# Side-chain edits in a minibinder against the mouse C9orf72 cDENN domain

The target was the cDENN C9ORF72-type domain of the guanine nucleotide exchange factor C9orf72 homolog from Mus musculus.

Target sequence: DIADTVLNDDDIGDSCHEGFLLNAISSHLQTCGCSVVVGSSAEKVNKIVRTLCLFLTPAERKCSRLCEAESSFKYESGLFVQGLLKDATGSFVLPFRQVMYAPYPTTHIDVDVNTVKQMPPCHEHIYNQRRYMRSELTAFWRAT

Starting minibinder sequence: SEADLRRQARNIRSFRRHAARIKASEEFKRLSPKNQEVIRFLEEVFLNVLRTDVGVTDAFFRRFEQQRLNILRLLAAQ

Co-folded model of the target and the binder:
């Protein structure tokens, strides 16, 4: 549903500073739908999550998760798209080891400062990681 | 590699032809100006991926095209 996404905004380009939305969706596609969206506002985070989920299959959407204002969801490996909230100090603590040694690259989006990064950085090995990640995600998805 | 660059160039040419065909279609012309803007933005996103990522295989390219077509159908159904 387009209505609850940033694609419904009046000026898609101007609602995102210096190509933030272009970069976010581009990276999301490059990481085969594996993305983490963080921020201080659940509404803002979930709008981006819904936007990214437009590019997923129904099965992949079932392995995706919005953030909830009353919940302290933590990073969970094996999801496609997930929304996470920063704590009361404006900090978000990733489980460093789980993120740095993930078996596949994941897009990390911070909607408060409009940044997009891929973790781990894998530019030189992207073919092998894409093939491996696709096989692993398909197997994981079927088991759940 | 040379094969990767040739695949990249081929996929970009194919995408540009298909994108032009979509924009010439009656389905696209009947979309609101806002929904036409959405389609043009998605074209820019997909072209950005194709230009910046030599590793896009033919299988991933076809997935990109299917995702774009699914969104076009969603907009047309409004």
């Amino acid at each position: 549903d387009i209505a609850d996404t940033v694609l419904n905004d009046d000026d898609i380009g101007d609602s995102c500073h210096e190509g933030f939305l272009l970069n976010a969706i581009s990276s999301h596609l490059q990481t085969c739908g594996c993305s983490v969206v963080v921020g201080s506002s659940a509404e803002k985070v979930n709008k981006i999550v819904r936007t990214l989920c437009l590019f997923l299959t129904p099965a992949e959407r079932k392995c995706s998760r919005l953030c909830e204002a009353e919940s302290s969801f933590k990073y969970e490996s094996g999801l496609f798209v997930q929304g996470l909230l920063k704590d009361a100090t404006g900090s978000f603590v990733l489980p460093f080891r789980q993120v740095m040694y993930a078996p596949y690259p994941t897009t990390h989006i911070d909607v408060d400062v409009n940044t997009v990064k891929q973790m781990p950085p894998c530019h030189e090995h992207i073919y092998n990681q894409r093939r491996y990640m696709r096989s692993e995600l398909t197997a994981f998805w079927r088991a759940t | 590699s040379e094969a990767d660059l040739r695949r990249q160039a081929r996929n970009i040419r194919s995408f540009r032809r298909h994108a032009a065909r979509i924009k010439a279609s009656e389905e696209f012309k009947r979309l609101s100006p806002k929904n036409q803007e959405v389609i043009r933005f998605l074209e820019e996103v997909f072209l950005n991926v194709l230009r910046t990522d030599v590793g896009v295989t033919d299988a991933f390219f076809r997935r990109f095209e299917q995702q774009r077509l699914n969104i076009l159908r969603l907009l047309a159904a409004q």

All structures and changes in binding described here were predicted by computation, and none was checked by experiment.

## 1. p.Val56Ile

The edit p.Val56Ile left predicted affinity about the same. Val56, in a binder loop, only grazed target Arg130, and the larger isoleucine found no stable partner. Nearby, binder Thr52 gained a hydrogen bond to target Gln30, while binder Asp53 lost its salt bridge to target Arg130. The extra methylene apparently had little to pack against, and the starting design remained the parent sequence.

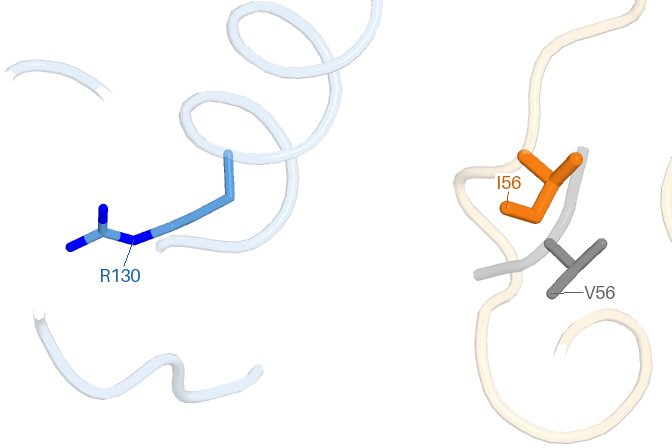
The p.Val56Ile site beside target Arg130, with the old side chain in gray, the new one in orange and the target in blue. The close-ups each come from a single predicted structure, whose polar contacts are dashed; the text goes by what most predictions agree on, which may be fewer bonds.

## 2. p.Phe41Val

Predicted affinity fell with p.Phe41Val. On binder helix 3, the phenylalanine ring had rested against a hydrophobic patch formed by target Leu7, Ile12, Leu21 and Ile25. Valine reached only target Ile12 and Cys16. The binder also shifted on the target, and its Phe46 lost contact with target Leu29. A short, branched side chain probably could not span this patch, so Phe41 stayed.

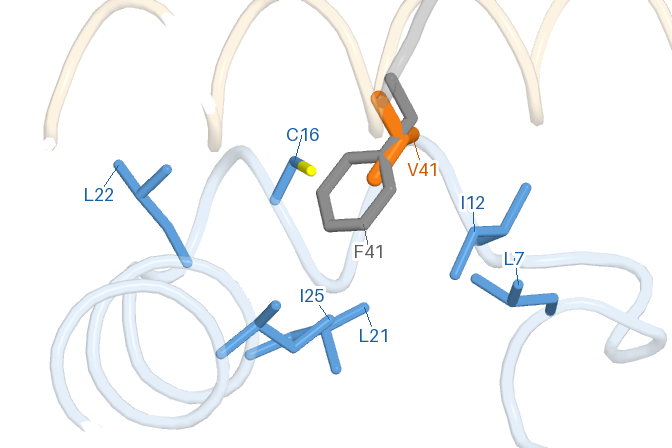
The p.Phe41Val site among target Leu7, Ile12, Cys16, Leu21 and Ile25.

## 3. p.Arg63Phe

The calculation disfavored p.Arg63Phe. Arg63, on binder helix 4, had formed a salt bridge with target Glu60, whereas phenylalanine lay against target Leu137, Phe140 and Trp141. Binder Gln67 also lost its hydrogen bond to the backbone of target Phe55. The new hydrophobic contacts seemingly did not repay the polar ones given up, and the edit was dropped.

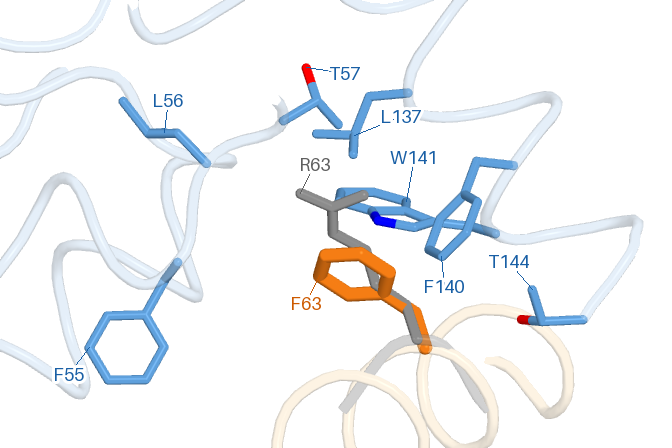
The p.Arg63Phe site with target Phe55, Leu137, Phe140 and Trp141.

## 4. p.Glu37Lys

With p.Glu37Lys, predicted affinity rose. Glu37, on binder helix 3, had touched target Ile12 but held its negative charge close to target Asp11, part of a run of aspartates. Lysine formed a salt bridge with that same Asp11. Turning repulsion into attraction was the likely source of the gain, which came even though binder Lys34 lost its hydrogen bonds to the backbone of target Leu7 and Asp9. This variant became the parent sequence.

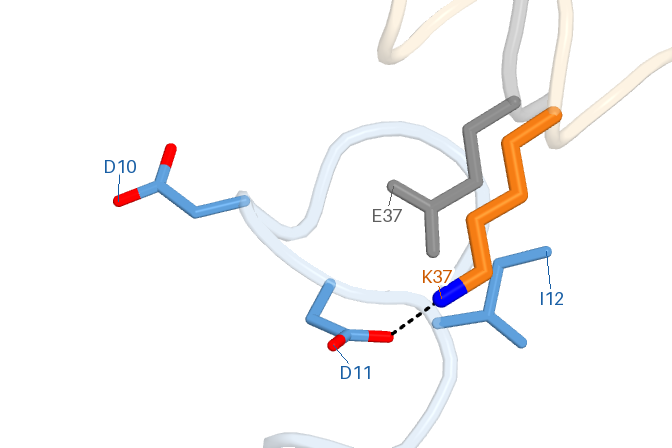
The p.Glu37Lys site beside target Asp10, Asp11 and Ile12.

## 5. p.Asn48His/p.Arg68Tyr

The pair p.Asn48His/p.Arg68Tyr was favored by the calculation. On binder helix 3, Asn48 had hydrogen-bonded to target Ser26, while histidine leaned on target Leu22 instead. Position 68, on binder helix 4, made no lasting target contact as either arginine or tyrosine. Elsewhere, binder Val45 picked up target Ser26, and binder Ile71 moved from target Phe55 to Leu54. This comparison could not assign the gain to either edit, and both entered the parent sequence.

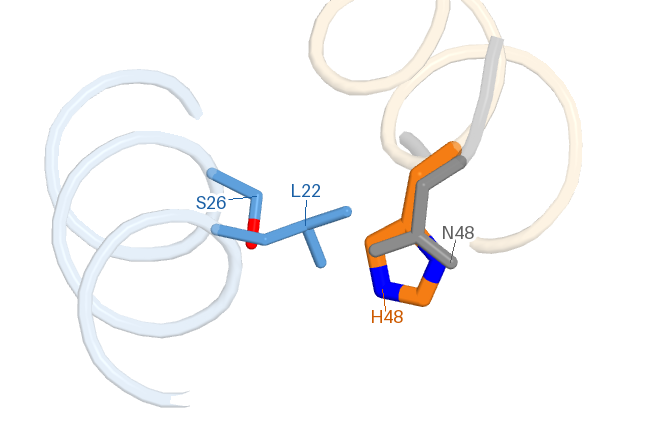
The p.Asn48His site with target Leu22 and Ser26.

## 6. p.Val38Met/p.Gln67Val

Combining p.Val38Met/p.Gln67Val made no appreciable difference to predicted affinity. On binder helix 3, methionine kept the contact of Val38 with target Leu7 and extended to Ile12. On helix 4, valine still touched target Phe55, but its side chain could not replace the hydrogen bond from Gln67 to that residue's backbone. Added packing may have offset the lost bond, or both changes may have mattered little. Neither edit was kept.

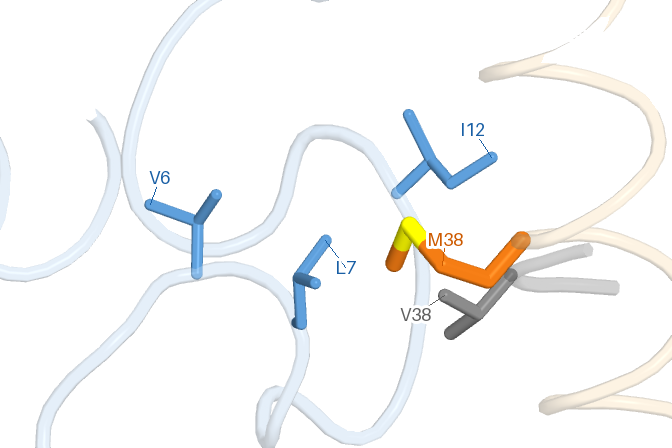
The p.Val38Met site near target Val6, Leu7 and Ile12.

## 7. p.Gly55Arg/p.Asp58Glu

Predicted affinity held steady with p.Gly55Arg/p.Asp58Glu. Gly55, in a binder loop, had only brushed target Arg131. Arginine reached target Leu137 and Ala139 and hydrogen-bonded to the backbone of the latter. Binder position 58, on helix 4, had no persistent partner with either acidic side chain. The cost of ordering a flexible arginine may have cancelled the value of its contacts, and the parent sequence was retained.

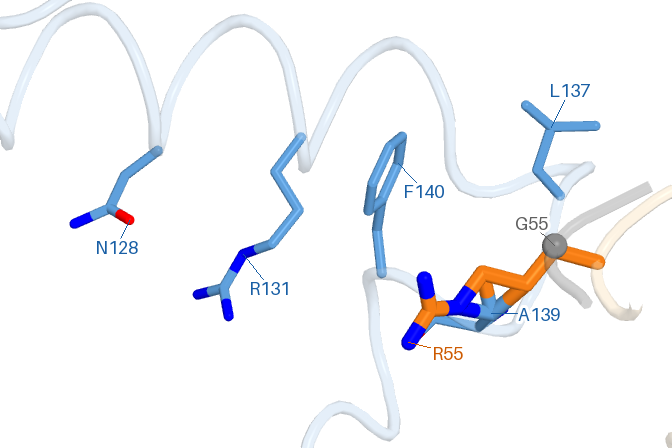
The p.Gly55Arg site with target Arg131, Leu137 and Ala139.

## 8. p.His48Asn

The reversion p.His48Asn was neither favored nor disfavored by the calculation. Binder position 48 gave up its packing against target Leu22 and recovered the hydrogen bond to target Ser26, so the two interactions looked roughly interchangeable. Because this variant still carried Tyr68, the result hinted that the tyrosine had contributed to the gain in variant 5, although its lack of target contacts left that unexplained. The parent sequence kept His48 and Tyr68.

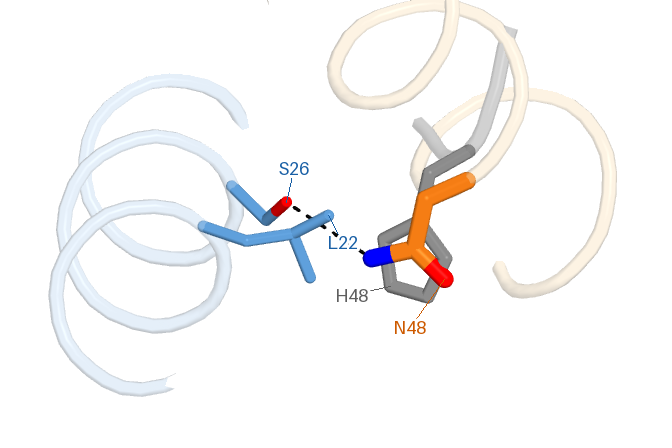
The p.His48Asn site with target Leu22 and Ser26.

## 9. p.Val38Ala/p.Gly55Arg

The variant p.Val38Ala/p.Gly55Arg roughly matched the parent sequence in predicted affinity. Shortening binder Val38 reduced its packing on target Leu7 to glancing contact with Leu7 and Ile12. In the binder loop, Arg55 this time hydrogen-bonded to target Asn128 and lay against the like-charged target Arg131, which glycine had scarcely reached. Its different placement from variant 7 suggested that the arginine had no strongly preferred site. Both edits were set aside.

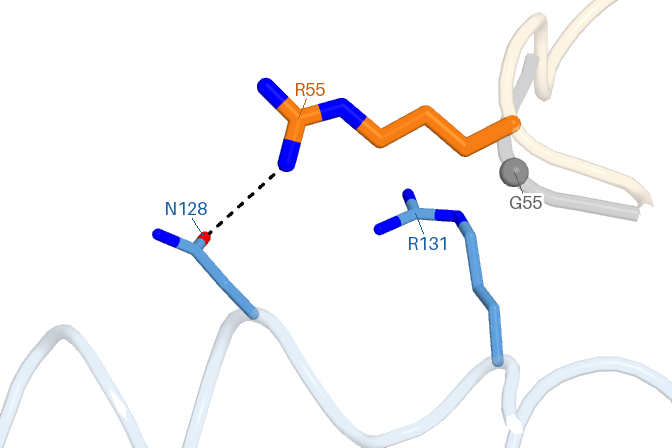
The p.Gly55Arg site beside target Asn128 and Arg131.

## 10. p.Asp53Ala

Removing a loop charge with p.Asp53Ala left predicted affinity essentially unchanged. Binder Asp53 had made only marginal contact with target Gln30 and Tyr127, and alanine settled against target Ile126. Elsewhere, target Arg130 gained a salt bridge with binder Asp4 but also came near the positive charge of binder Arg7. The loop carboxylate appeared dispensable, yet a small hydrophobic contact brought no net benefit, and the edit was not carried forward.

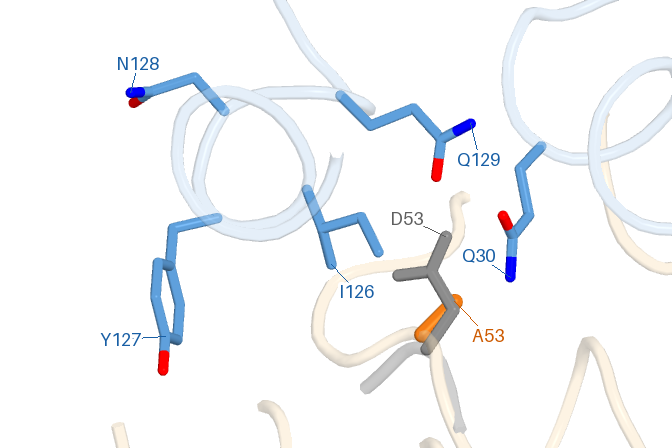
The p.Asp53Ala site with target Gln30, Ile126 and Tyr127.

## 11. p.Phe60Arg

A slight rise in predicted affinity followed p.Phe60Arg. On binder helix 4, Phe60 had packed against target Cys32 and Arg134. Arginine kept the Cys32 contact and added a hydrogen bond to the backbone of target Leu29, while binder Ile71 regained target Phe55. This partly polar site may suit a side chain with an aliphatic stem and a polar tip somewhat better than an aromatic ring. The variant became the parent sequence.

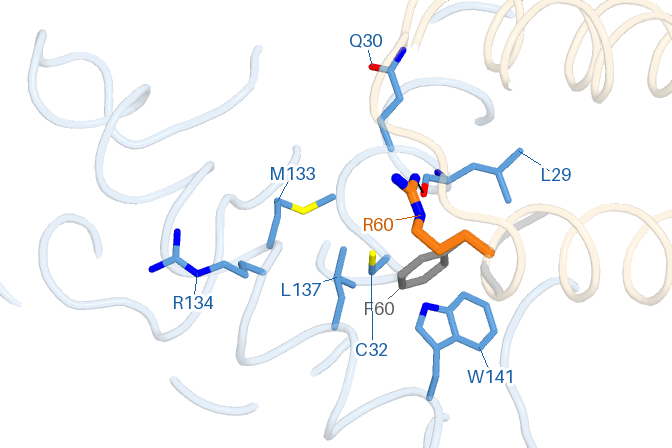
The p.Phe60Arg site among target Leu29, Cys32 and Arg134.

## 12. p.Arg60Glu/p.Gln67Leu

The calculation showed no clear preference between p.Arg60Glu/p.Gln67Leu and the parent sequence. Binder Glu60 abandoned the arginine's contacts with target Leu29 and Cys32, instead packing against target Arg130 and forming a salt bridge with it. Binder Leu67 stayed against target Phe55 without the glutamine's hydrogen bond to the backbone. Position 60 thus seemed able to find a partner with either charge, although the paired edit obscured its separate effect. Neither edit was adopted.

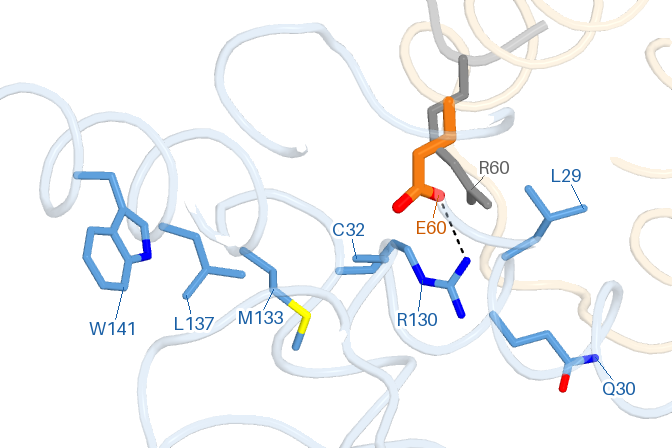
The p.Arg60Glu site with target Leu29, Cys32 and Arg130.

## 13. p.Phe41Arg

Predicted affinity hardly moved with p.Phe41Arg. In the parent sequence, binder Phe41 contacted target Ile12, Glu18, Leu21 and Leu22. Arginine preserved the packing with Ile12 and Leu22 and formed a salt bridge with Glu18. Set beside the fall with valine, this suggested that reach mattered more than aromaticity, since a long side chain could cover part of the patch and pair its charge at the edge. Phe41 was retained.

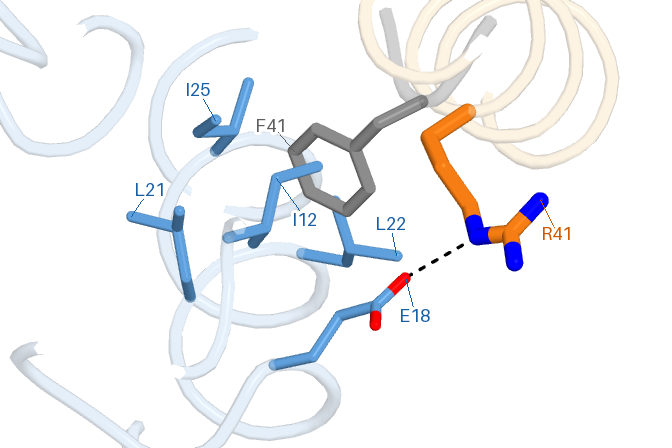
The p.Phe41Arg site among target Ile12, Glu18, Leu21 and Leu22.

## 14. p.Asp53Thr

With p.Asp53Thr, predicted affinity stayed level. Threonine in the binder loop hydrogen-bonded to target Gln30, which aspartate had only skimmed. On helix 4, however, binder Arg60 lost contact with target Cys32, as did binder Phe64 with target Leu29. These losses may have balanced the new bond, and the parent sequence stood.

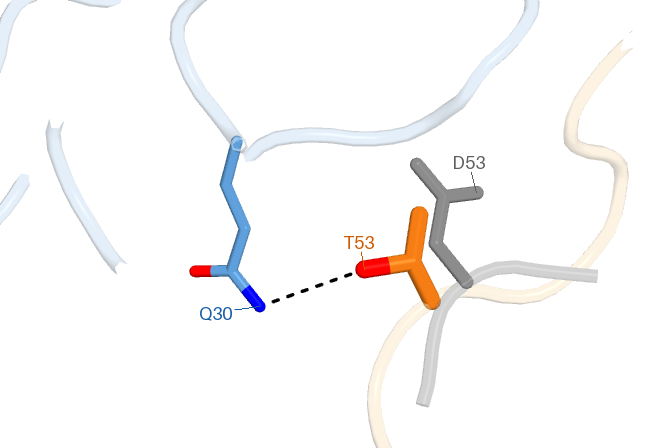
The p.Asp53Thr site beside target Gln30.

## The resulting design

The best design was variant 11, carrying p.Glu37Lys/p.Asn48His/p.Phe60Arg/p.Arg68Tyr. The calculation favored it over the starting design by a large margin, and its interface was modelled with confidence.

Final sequence: SEADLRRQARNIRSFRRHAARIKASEEFKRLSPKNQKVIRFLEEVFLHVLRTDVGVTDARFRRFEQQYLNILRLLAAQ

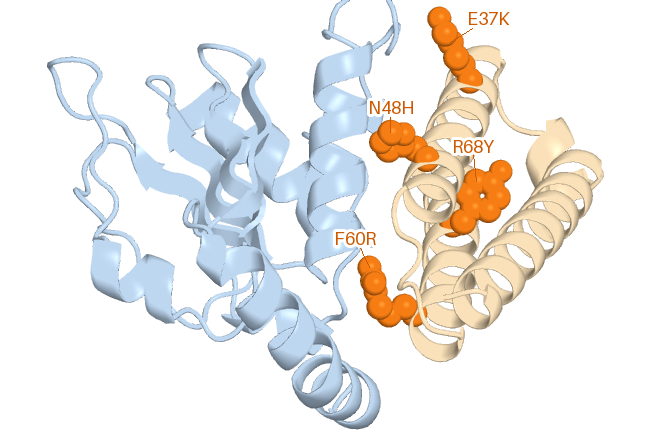
The whole final complex, with the target in pale blue, the binder in pale orange and the side chains that differ from the start as orange spheres.

## What this target wants from a binder

The predictions favored a hydrophobic face on binder helices 3 and 4. Binder Val38, Phe41 and Val45 covered the target surface around Leu7, Ile12, Leu21, Leu22 and Ile25. Binder Leu42, Phe46, Val49, Phe64 and Ile71, none of them edited, covered the region around target Leu29 and Phe55. Binder position 41 appeared to need a long side chain, with phenylalanine and arginine performing comparably.

Around that face, the calculation favored complementary polar groups: lysine at binder position 37 facing target Asp11, arginine at 63 facing target Glu60 and, slightly, arginine over phenylalanine at 60 near the backbone of target Leu29. Binder position 48 accepted histidine or asparagine, and Tyr68 belonged to a favored pair without an evident interface role.

The predictions argued against an acidic residue at binder position 37, a short side chain at 41, and trading the salt bridge at 63 for aromatic packing. Variants with edits at binder loop positions 53, 55 and 56 brought no predicted gain, even when they added contacts.